# An antibody Fv against a DUF465 domain-containing protein

The target was a DUF465 domain-containing protein from Pseudomonadota.

Target sequence: MNMHHEMSHDEIVRCKLTALRMEHRDLDEAIAALSSQQLTSSISLQRLKKQKLSLKDQIARLEDELTPDIIA

Starting Fv, numbered sequentially along each chain: VH: EVQLVESGGGLVQPGGSLRLSCAASGYTYLVDVMNWVRQAPGKGLEWVGDIDTRIGETNYNQNFKDRFTISRDKSKNTAYLQMNSLRAEDTAVYYCARSVFDVAKNTSSWYWGQGTLVTVSS VL: DIQMTQSPSSLSASVGDRVTITCRASESISEDDGSVLNWFQQKPGKAPKLLIYSTSNLQSGVPSRFSGSGSGTDFTLTISSLQPEDFATYYCHQESLESQAFGQGTKVEIK

Every structure and binding effect described here was computed, and none was measured.

## The heavy CDR2 loop and its surroundings

With heavy Val31Tyr, Arg54Tyr and Ile55Asn, the binder was expected to bind less tightly than the starting design, which served as the template. Originally, Val31 lay against target Arg47 and Leu48, Arg54 formed a salt bridge with target Glu23, and Ile55 rested on target Gln51 and Ser54. The mutant could not be placed reliably, leaving the responsible substitution unknown.

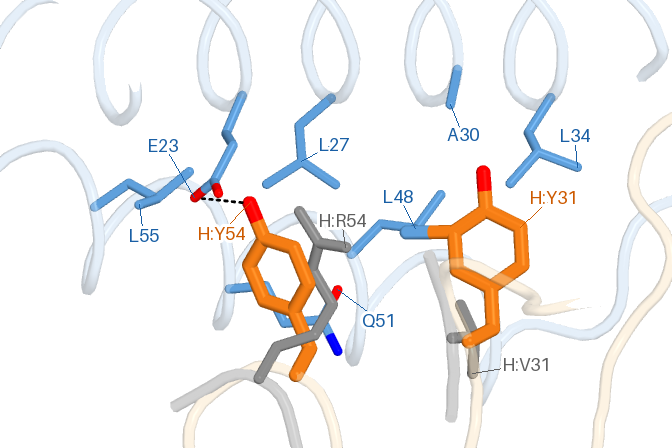
Heavy Val31Tyr and Arg54Tyr near target Glu23, Leu27, Leu48 and Gln51, with old side chains gray, new ones orange and target residues blue. Each close-up shows one of several predicted models, with close polar atoms joined by dashes; a bond that most other predictions lack is treated as absent in the text.

Heavy Arg54Thr with light Val36Trp amounted to a large predicted downgrade to binding. No dependable pose emerged. Threonine was probably too short to replace arginine's reach to target Glu23, and tryptophan may have been too bulky where valine met target Ile43.

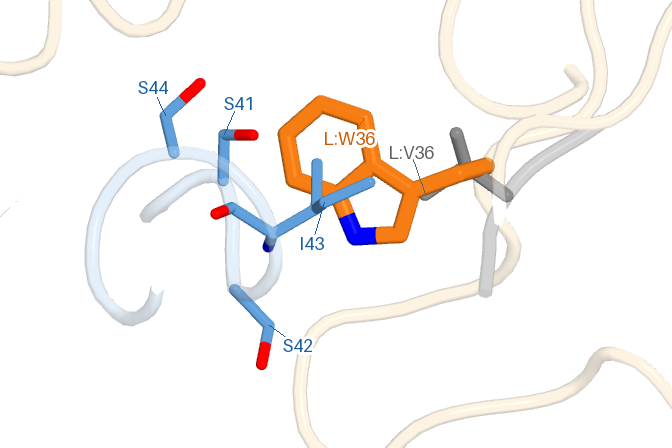
Light Val36Trp laid onto the template's pose, beside target Ser41, Ser42, Ile43 and Ser44.

The mutant carrying heavy Val31Ile and Arg54Tyr with light Leu97Ile was predicted to associate more readily, and it became the template. Heavy Ile31 kept target Leu48 and exchanged Arg47 for Ser44. Heavy Tyr54 replaced the salt bridge to target Glu23 with a hydrogen bond, stayed against Gln51 and added Leu27. Light Ile97 added target Ile43 to Gln46 and Arg47, while Arg47 switched its salt bridge from light Glu95 to heavy Asp52. Fuller coverage of nonpolar surface plausibly helped, though no substitution was isolated.

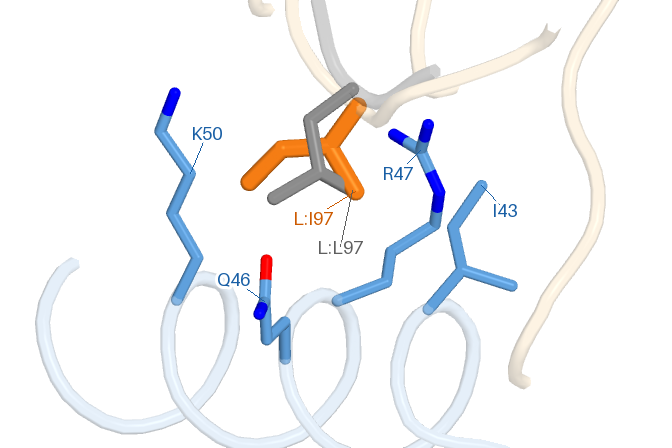
Light Leu97Ile among target Ile43, Gln46, Arg47 and Lys50.

## Heavy CDR3 and the neighbouring loops

With heavy Ile31Leu and Phe101Arg, the binder was expected to bind far less tightly. Ile31 had met target Ser44 and Leu48, and Phe101 had covered target Leu34, Ser41 and Ser44. The mutant's pose was unresolved, but a charge beside Leu34 or the altered branching at position 31 could have been costly.

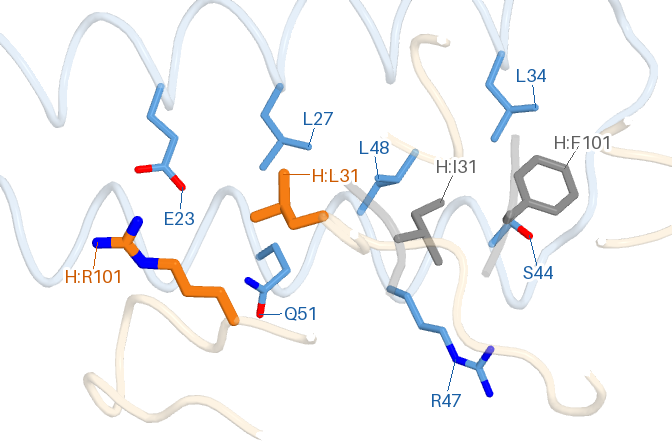
Heavy Ile31Leu and Phe101Arg with target Leu34, Ser44, Arg47 and Leu48.

Heavy Ile55Tyr with Phe101Leu counted as a downgrade to predicted binding. The modelling did not settle on an arrangement. A large ring may have fitted poorly where isoleucine lay along target Gln51 and Ser54, although the leucine could equally have been responsible.

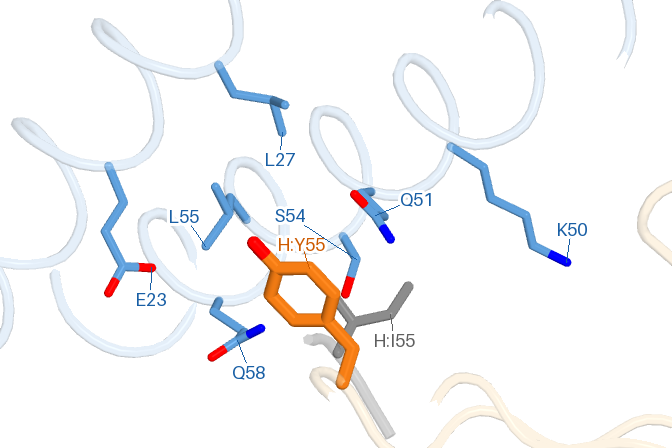
Heavy Ile55Tyr near target Lys50, Gln51, Ser54 and Leu55.

A mutant combining heavy Phe101Gly and Ala104Tyr with light Gly34Asp was predicted to associate about as readily as the template, which was retained. Glycine gave up the phenylalanine's contacts, but heavy Tyr104 reached target Ala33, which the alanine had not. Light Asp34 hydrogen-bonded to target Ser42 and leaned on Gln46, both only grazed before. These gains may have offset the missing ring.

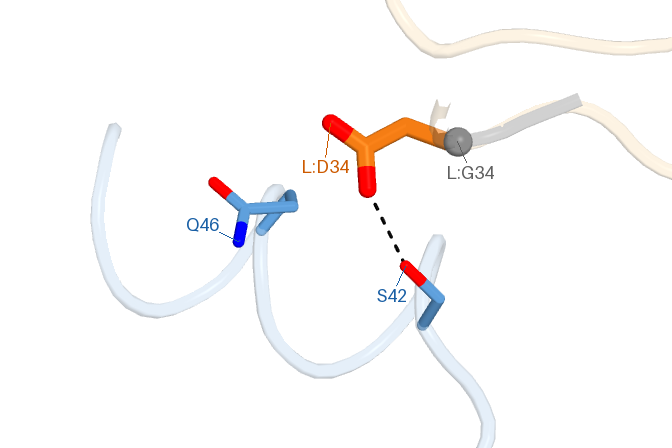
Light Gly34Asp beside target Ser42 and Gln46.

## Around target Arg47 and Lys50

With heavy Leu30Phe and Asp52Leu plus light Gly34Leu, the binder was expected to bind less tightly. Heavy Leu30 had touched target Leu27, and heavy Asp52 had made a salt bridge to target Arg47 and a hydrogen bond to Gln51. Leucine could supply neither bond, a plausible cause of the decline, though no trustworthy pose was available to check it.

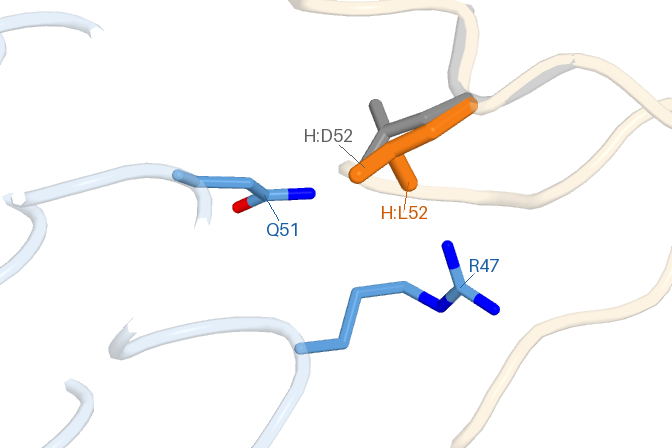
Heavy Asp52Leu laid onto the template's pose, next to target Arg47 and Gln51.

Heavy Leu30Glu with light Gly34Leu and Ile97Glu was a computed downgrade to binding. Heavy Glu30 kept the backbone hydrogen bond to target Gln51 but lost Leu27. Light Glu97 gained a salt bridge to target Lys50 while letting go of Ile43 and Arg47, and heavy Asp52 lost its hydrogen bond to Gln51. Light Leu34 settled against target Ser42, Ile43 and Gln46, yet the additions apparently failed to repay the losses.

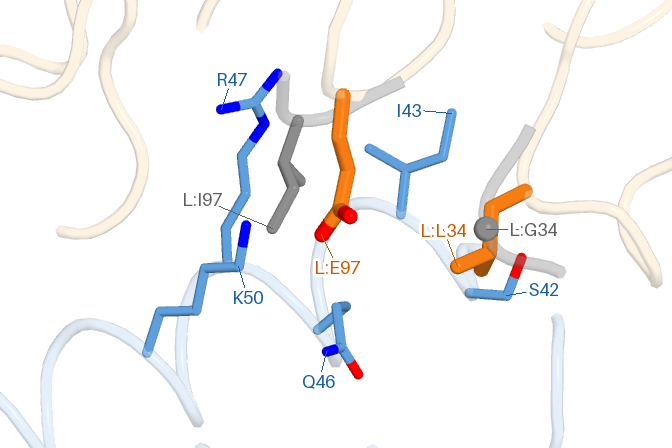
Light Ile97Glu and Gly34Leu with target Ser42, Ile43, Gln46, Arg47 and Lys50.

The heavy Glu57Lys, light Gly34Ser and light Ile97Ala mutant was predicted to associate less readily. Heavy Lys57 put a positive charge beside target Lys50, where glutamate had formed a salt bridge. Light Ala97 retained only target Gln46, and light Ser34 touched target Ser42. Although light Glu98 picked up Lys50 and light Glu95 took Arg47 back from heavy Asp52, repulsion and reduced packing probably dominated.

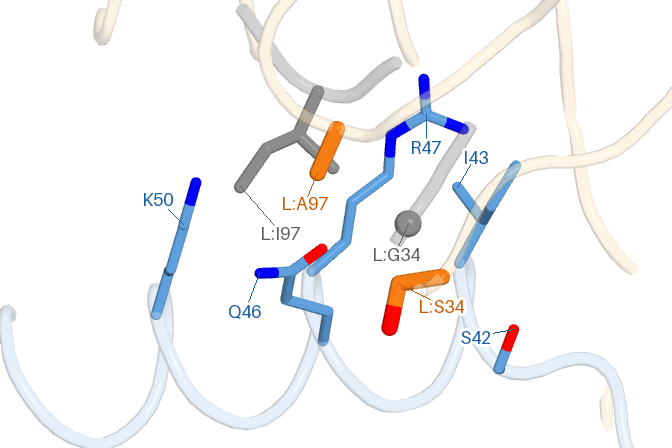
Light Ile97Ala and Gly34Ser near target Ser42, Ile43, Gln46 and Lys50.

With heavy Glu57Tyr and Phe101Leu, the binder was again expected to bind less tightly. Its placement was uncertain. Tyrosine removed the charge that had paired with target Lys50, but Leu101 had already appeared in a weaker-scoring mutant, so the effects could not be separated.

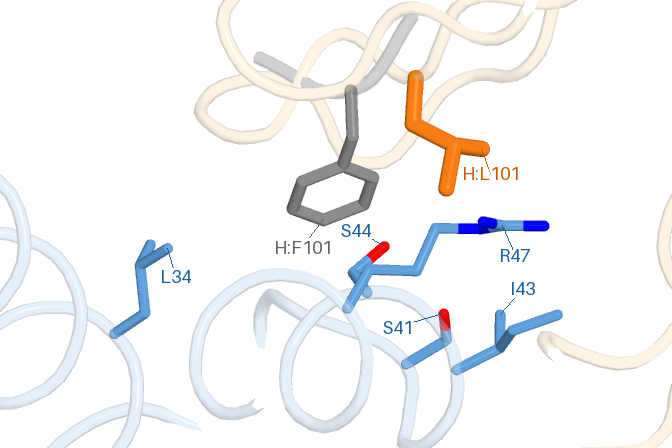
Heavy Phe101Leu with target Leu34, Ser41 and Ser44.

Heavy Ile31Asn with light Ile97Asp represented a large downgrade to modelled binding. No credible pose was found. Both substitutions put short polar groups where isoleucines had covered target Leu48 and Ile43, respectively, suggesting that at least one site needed a hydrophobic partner.

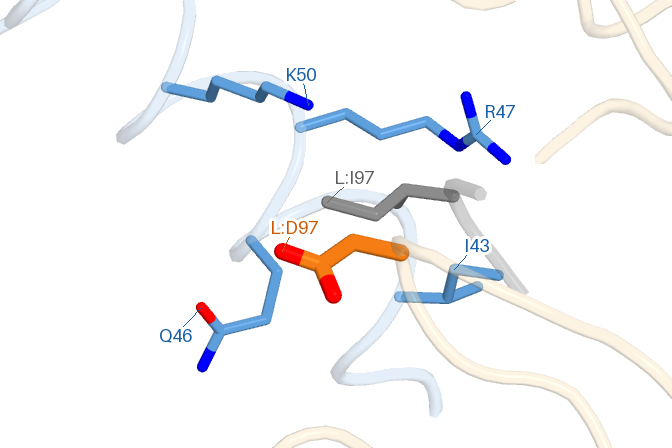
Light Ile97Asp near target Ile43, Gln46, Arg47 and Lys50.

## The target's Leu34 to Ile43 segment

The mutant with heavy Tyr54Arg and Val103Ile plus light Ile97Leu was predicted to associate about as readily as the template, and was not kept. Heavy Arg54 touched target Gln51 without the tyrosine's contacts to Glu23 and Leu27. Heavy Ile103 met target Leu34 as valine had, and light Leu97 added target Lys50. Heavy Asp52 lost its salt bridge, while heavy Asn106 gained hydrogen bonds to the target backbone at Gln38 and Thr40. The changes seemed to cancel.

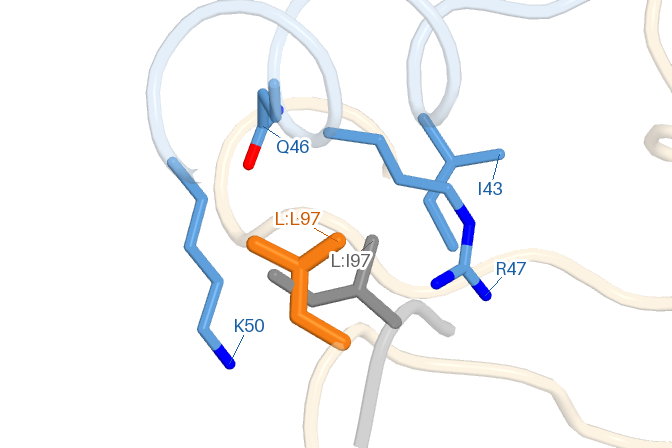
Light Ile97Leu with target Ile43, Gln46, Arg47 and Lys50.

With heavy Ile55Pro and Phe101Asn plus light Glu95Asp, the binder was expected to bind far less tightly. The complex could not be modelled with confidence. Proline may have distorted heavy CDR2 beside target Gln51, asparagine offered little to target Leu34, and aspartate shortened a side chain that had reached target Ile43.

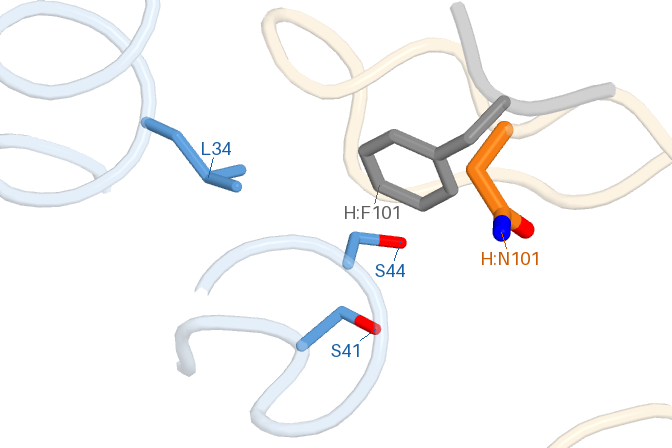
Heavy Phe101Asn laid onto the template's pose, near target Leu34, Ser41 and Ser44.

Light Glu31Thr with Val36Ile was best read as a large predicted downgrade. Glu31 had rested on target Ser42 and shared backbone-mediated hydrogen bonds with it, whereas Val36 only brushed target Ile43. Disturbing that anchor was one possible explanation, but the mutant gave no usable pose.

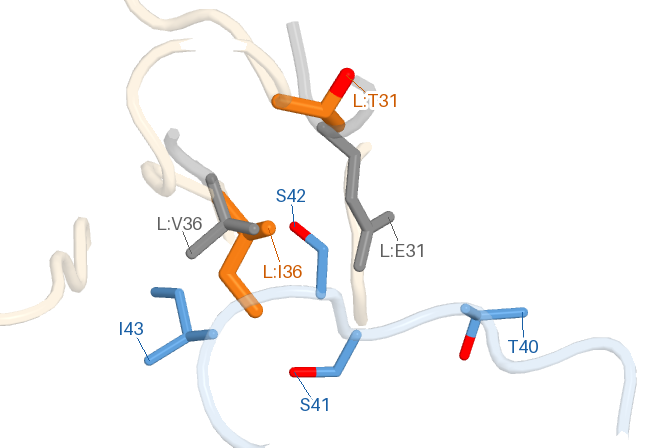
Light Glu31Thr and Val36Ile beside target Thr40, Ser41, Ser42 and Ile43.

The heavy Phe101Tyr and light Gly34Asp mutant was predicted to associate about as readily as the template, which stayed in place. Heavy Tyr101 kept target Leu34 and Ser44 but lost Ser41, and light Asp34 met target Gln46. Heavy Asn106 lost its hydrogen bond to the backbone of target Leu39. The similar ring presumably preserved most of phenylalanine's role.

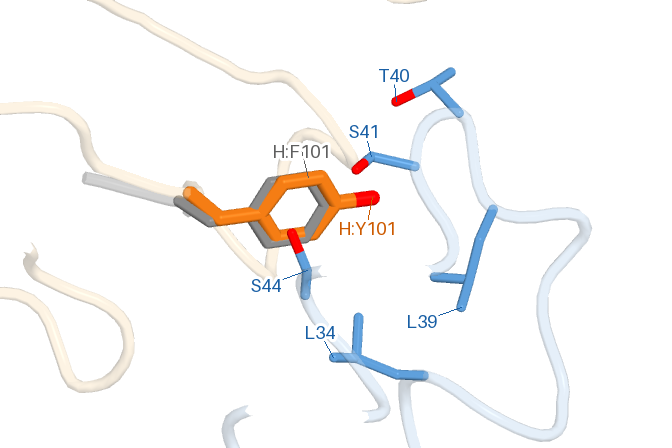
Heavy Phe101Tyr among target Leu34, Leu39, Ser41 and Ser44.

## The nonpolar patches at target Ala30 and Ile43

With heavy Leu30Ile and Val103Ile, the binder was expected to bind more tightly, and this mutant became the template. Ile30 moved from target Leu27 to Asp26 while keeping its backbone bond to Gln51. Ile103 extended beyond target Leu34 to Ala30 and Ala33, and its backbone hydrogen-bonded to Gln37. Heavy Ile55 also reached target Leu55 and heavy Glu57 bonded to target Ser54, though heavy Tyr54 lost its hydrogen bond to target Glu23. Broader packing probably helped, but Ile103 had not spread this way in the earlier mutant and could not take sole credit.

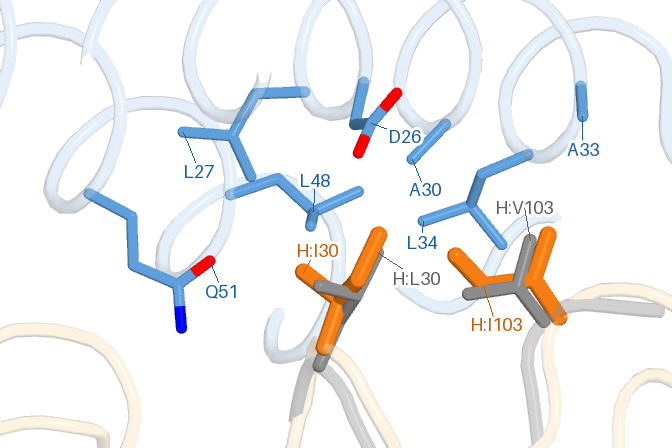
Heavy Val103Ile and Leu30Ile with target Asp26, Ala30, Ala33, Leu34 and Gln51.

Light Tyr53Trp with Ser96Thr was a predicted upgrade to binding, and both were carried into the template. Framework position 53 made no lasting target contact with either ring. Light Thr96 skimmed target Arg47 as well as Ile43, and light Ile97 regained the Ile43 contact it had lost in the previous step. These small changes did not clearly explain the gain.

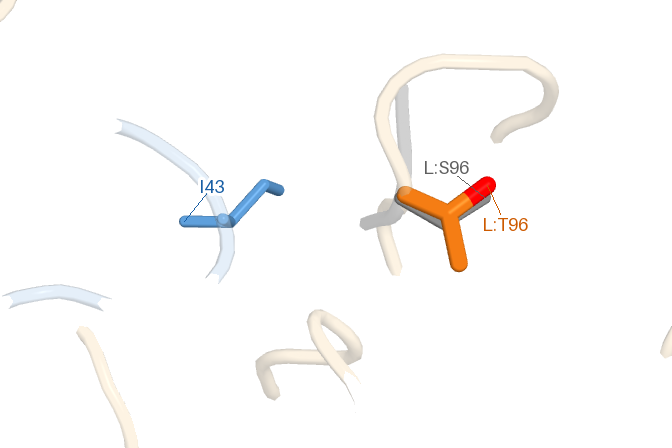
Light Ser96Thr beside target Ile43.

The mutant with heavy Phe101Gly and Ile103Gln plus light Gly34Ser was predicted to associate far less readily, and its pose remained undetermined. Heavy Ile103 had covered target Ala30, Ala33, Leu34 and Leu48, a surface poorly suited to glutamine. Gly101 had been tolerated earlier, but alongside heavy Tyr104 and light Asp34, both absent here.

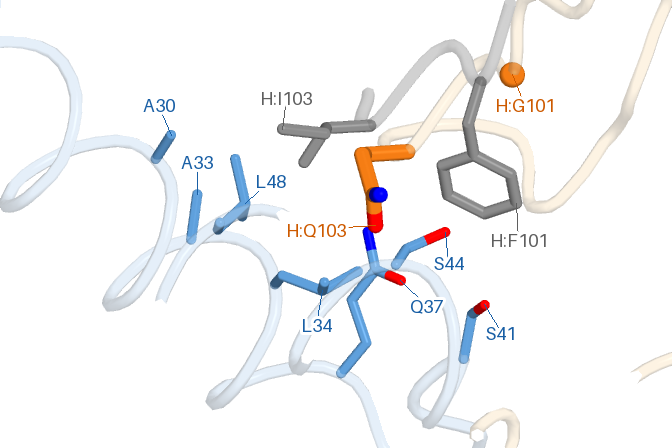
Heavy Ile103Gln and Phe101Gly laid onto the template's pose, near target Ala30, Ala33, Leu34, Ser44 and Leu48.

## The whole interface

The best design carried heavy Leu30Ile, Val31Ile, Arg54Tyr and Val103Ile with light Tyr53Trp, Ser96Thr and Leu97Ile. Its predicted binding was far better than the start's, with moderate confidence in the modelled interface.

Final sequence: VH: EVQLVESGGGLVQPGGSLRLSCAASGYTYIIDVMNWVRQAPGKGLEWVGDIDTYIGETNYNQNFKDRFTISRDKSKNTAYLQMNSLRAEDTAVYYCARSVFDIAKNTSSWYWGQGTLVTVSS VL: DIQMTQSPSSLSASVGDRVTITCRASESISEDDGSVLNWFQQKPGKAPKLLIWSTSNLQSGVPSRFSGSGSGTDFTLTISSLQPEDFATYYCHQETIESQAFGQGTKVEIK

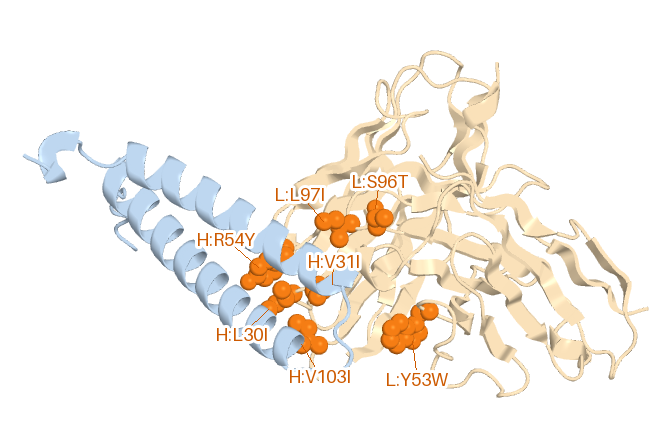
The final complex, with the target pale blue, the binder pale orange and side chains that differ from the start as orange spheres.

The predictions favored branched hydrophobic side chains on the target's helical faces: isoleucine at heavy 103 over target Ala30, Ala33 and Leu34, at heavy 31 against target Leu48, and at heavy 55 along target Gln51 to Leu55. Light 97 suited isoleucine or leucine beside target Ile43. Tyrosine at heavy 54 spanned target Glu23, Leu27 and Gln51, and heavy 101 suited an aromatic ring near target Ser44, though glycine was tolerated in one combination.

They also favored keeping the polar anchors: acidic heavy Asp52 and Glu57 opposite target Arg47 and Lys50, the backbone of heavy 30 at target Gln51, heavy Asn106 at target Leu39, and light Glu31 at target Ser42. In the final model, heavy framework Lys74 paired with target Glu23.

Since substitutions always came in groups, the cautions remained inferences. The predictions argued against positive charge facing target Lys50, removal of the acidic anchors, polar replacements at heavy 31 or 103, and small or acidic residues at light 97.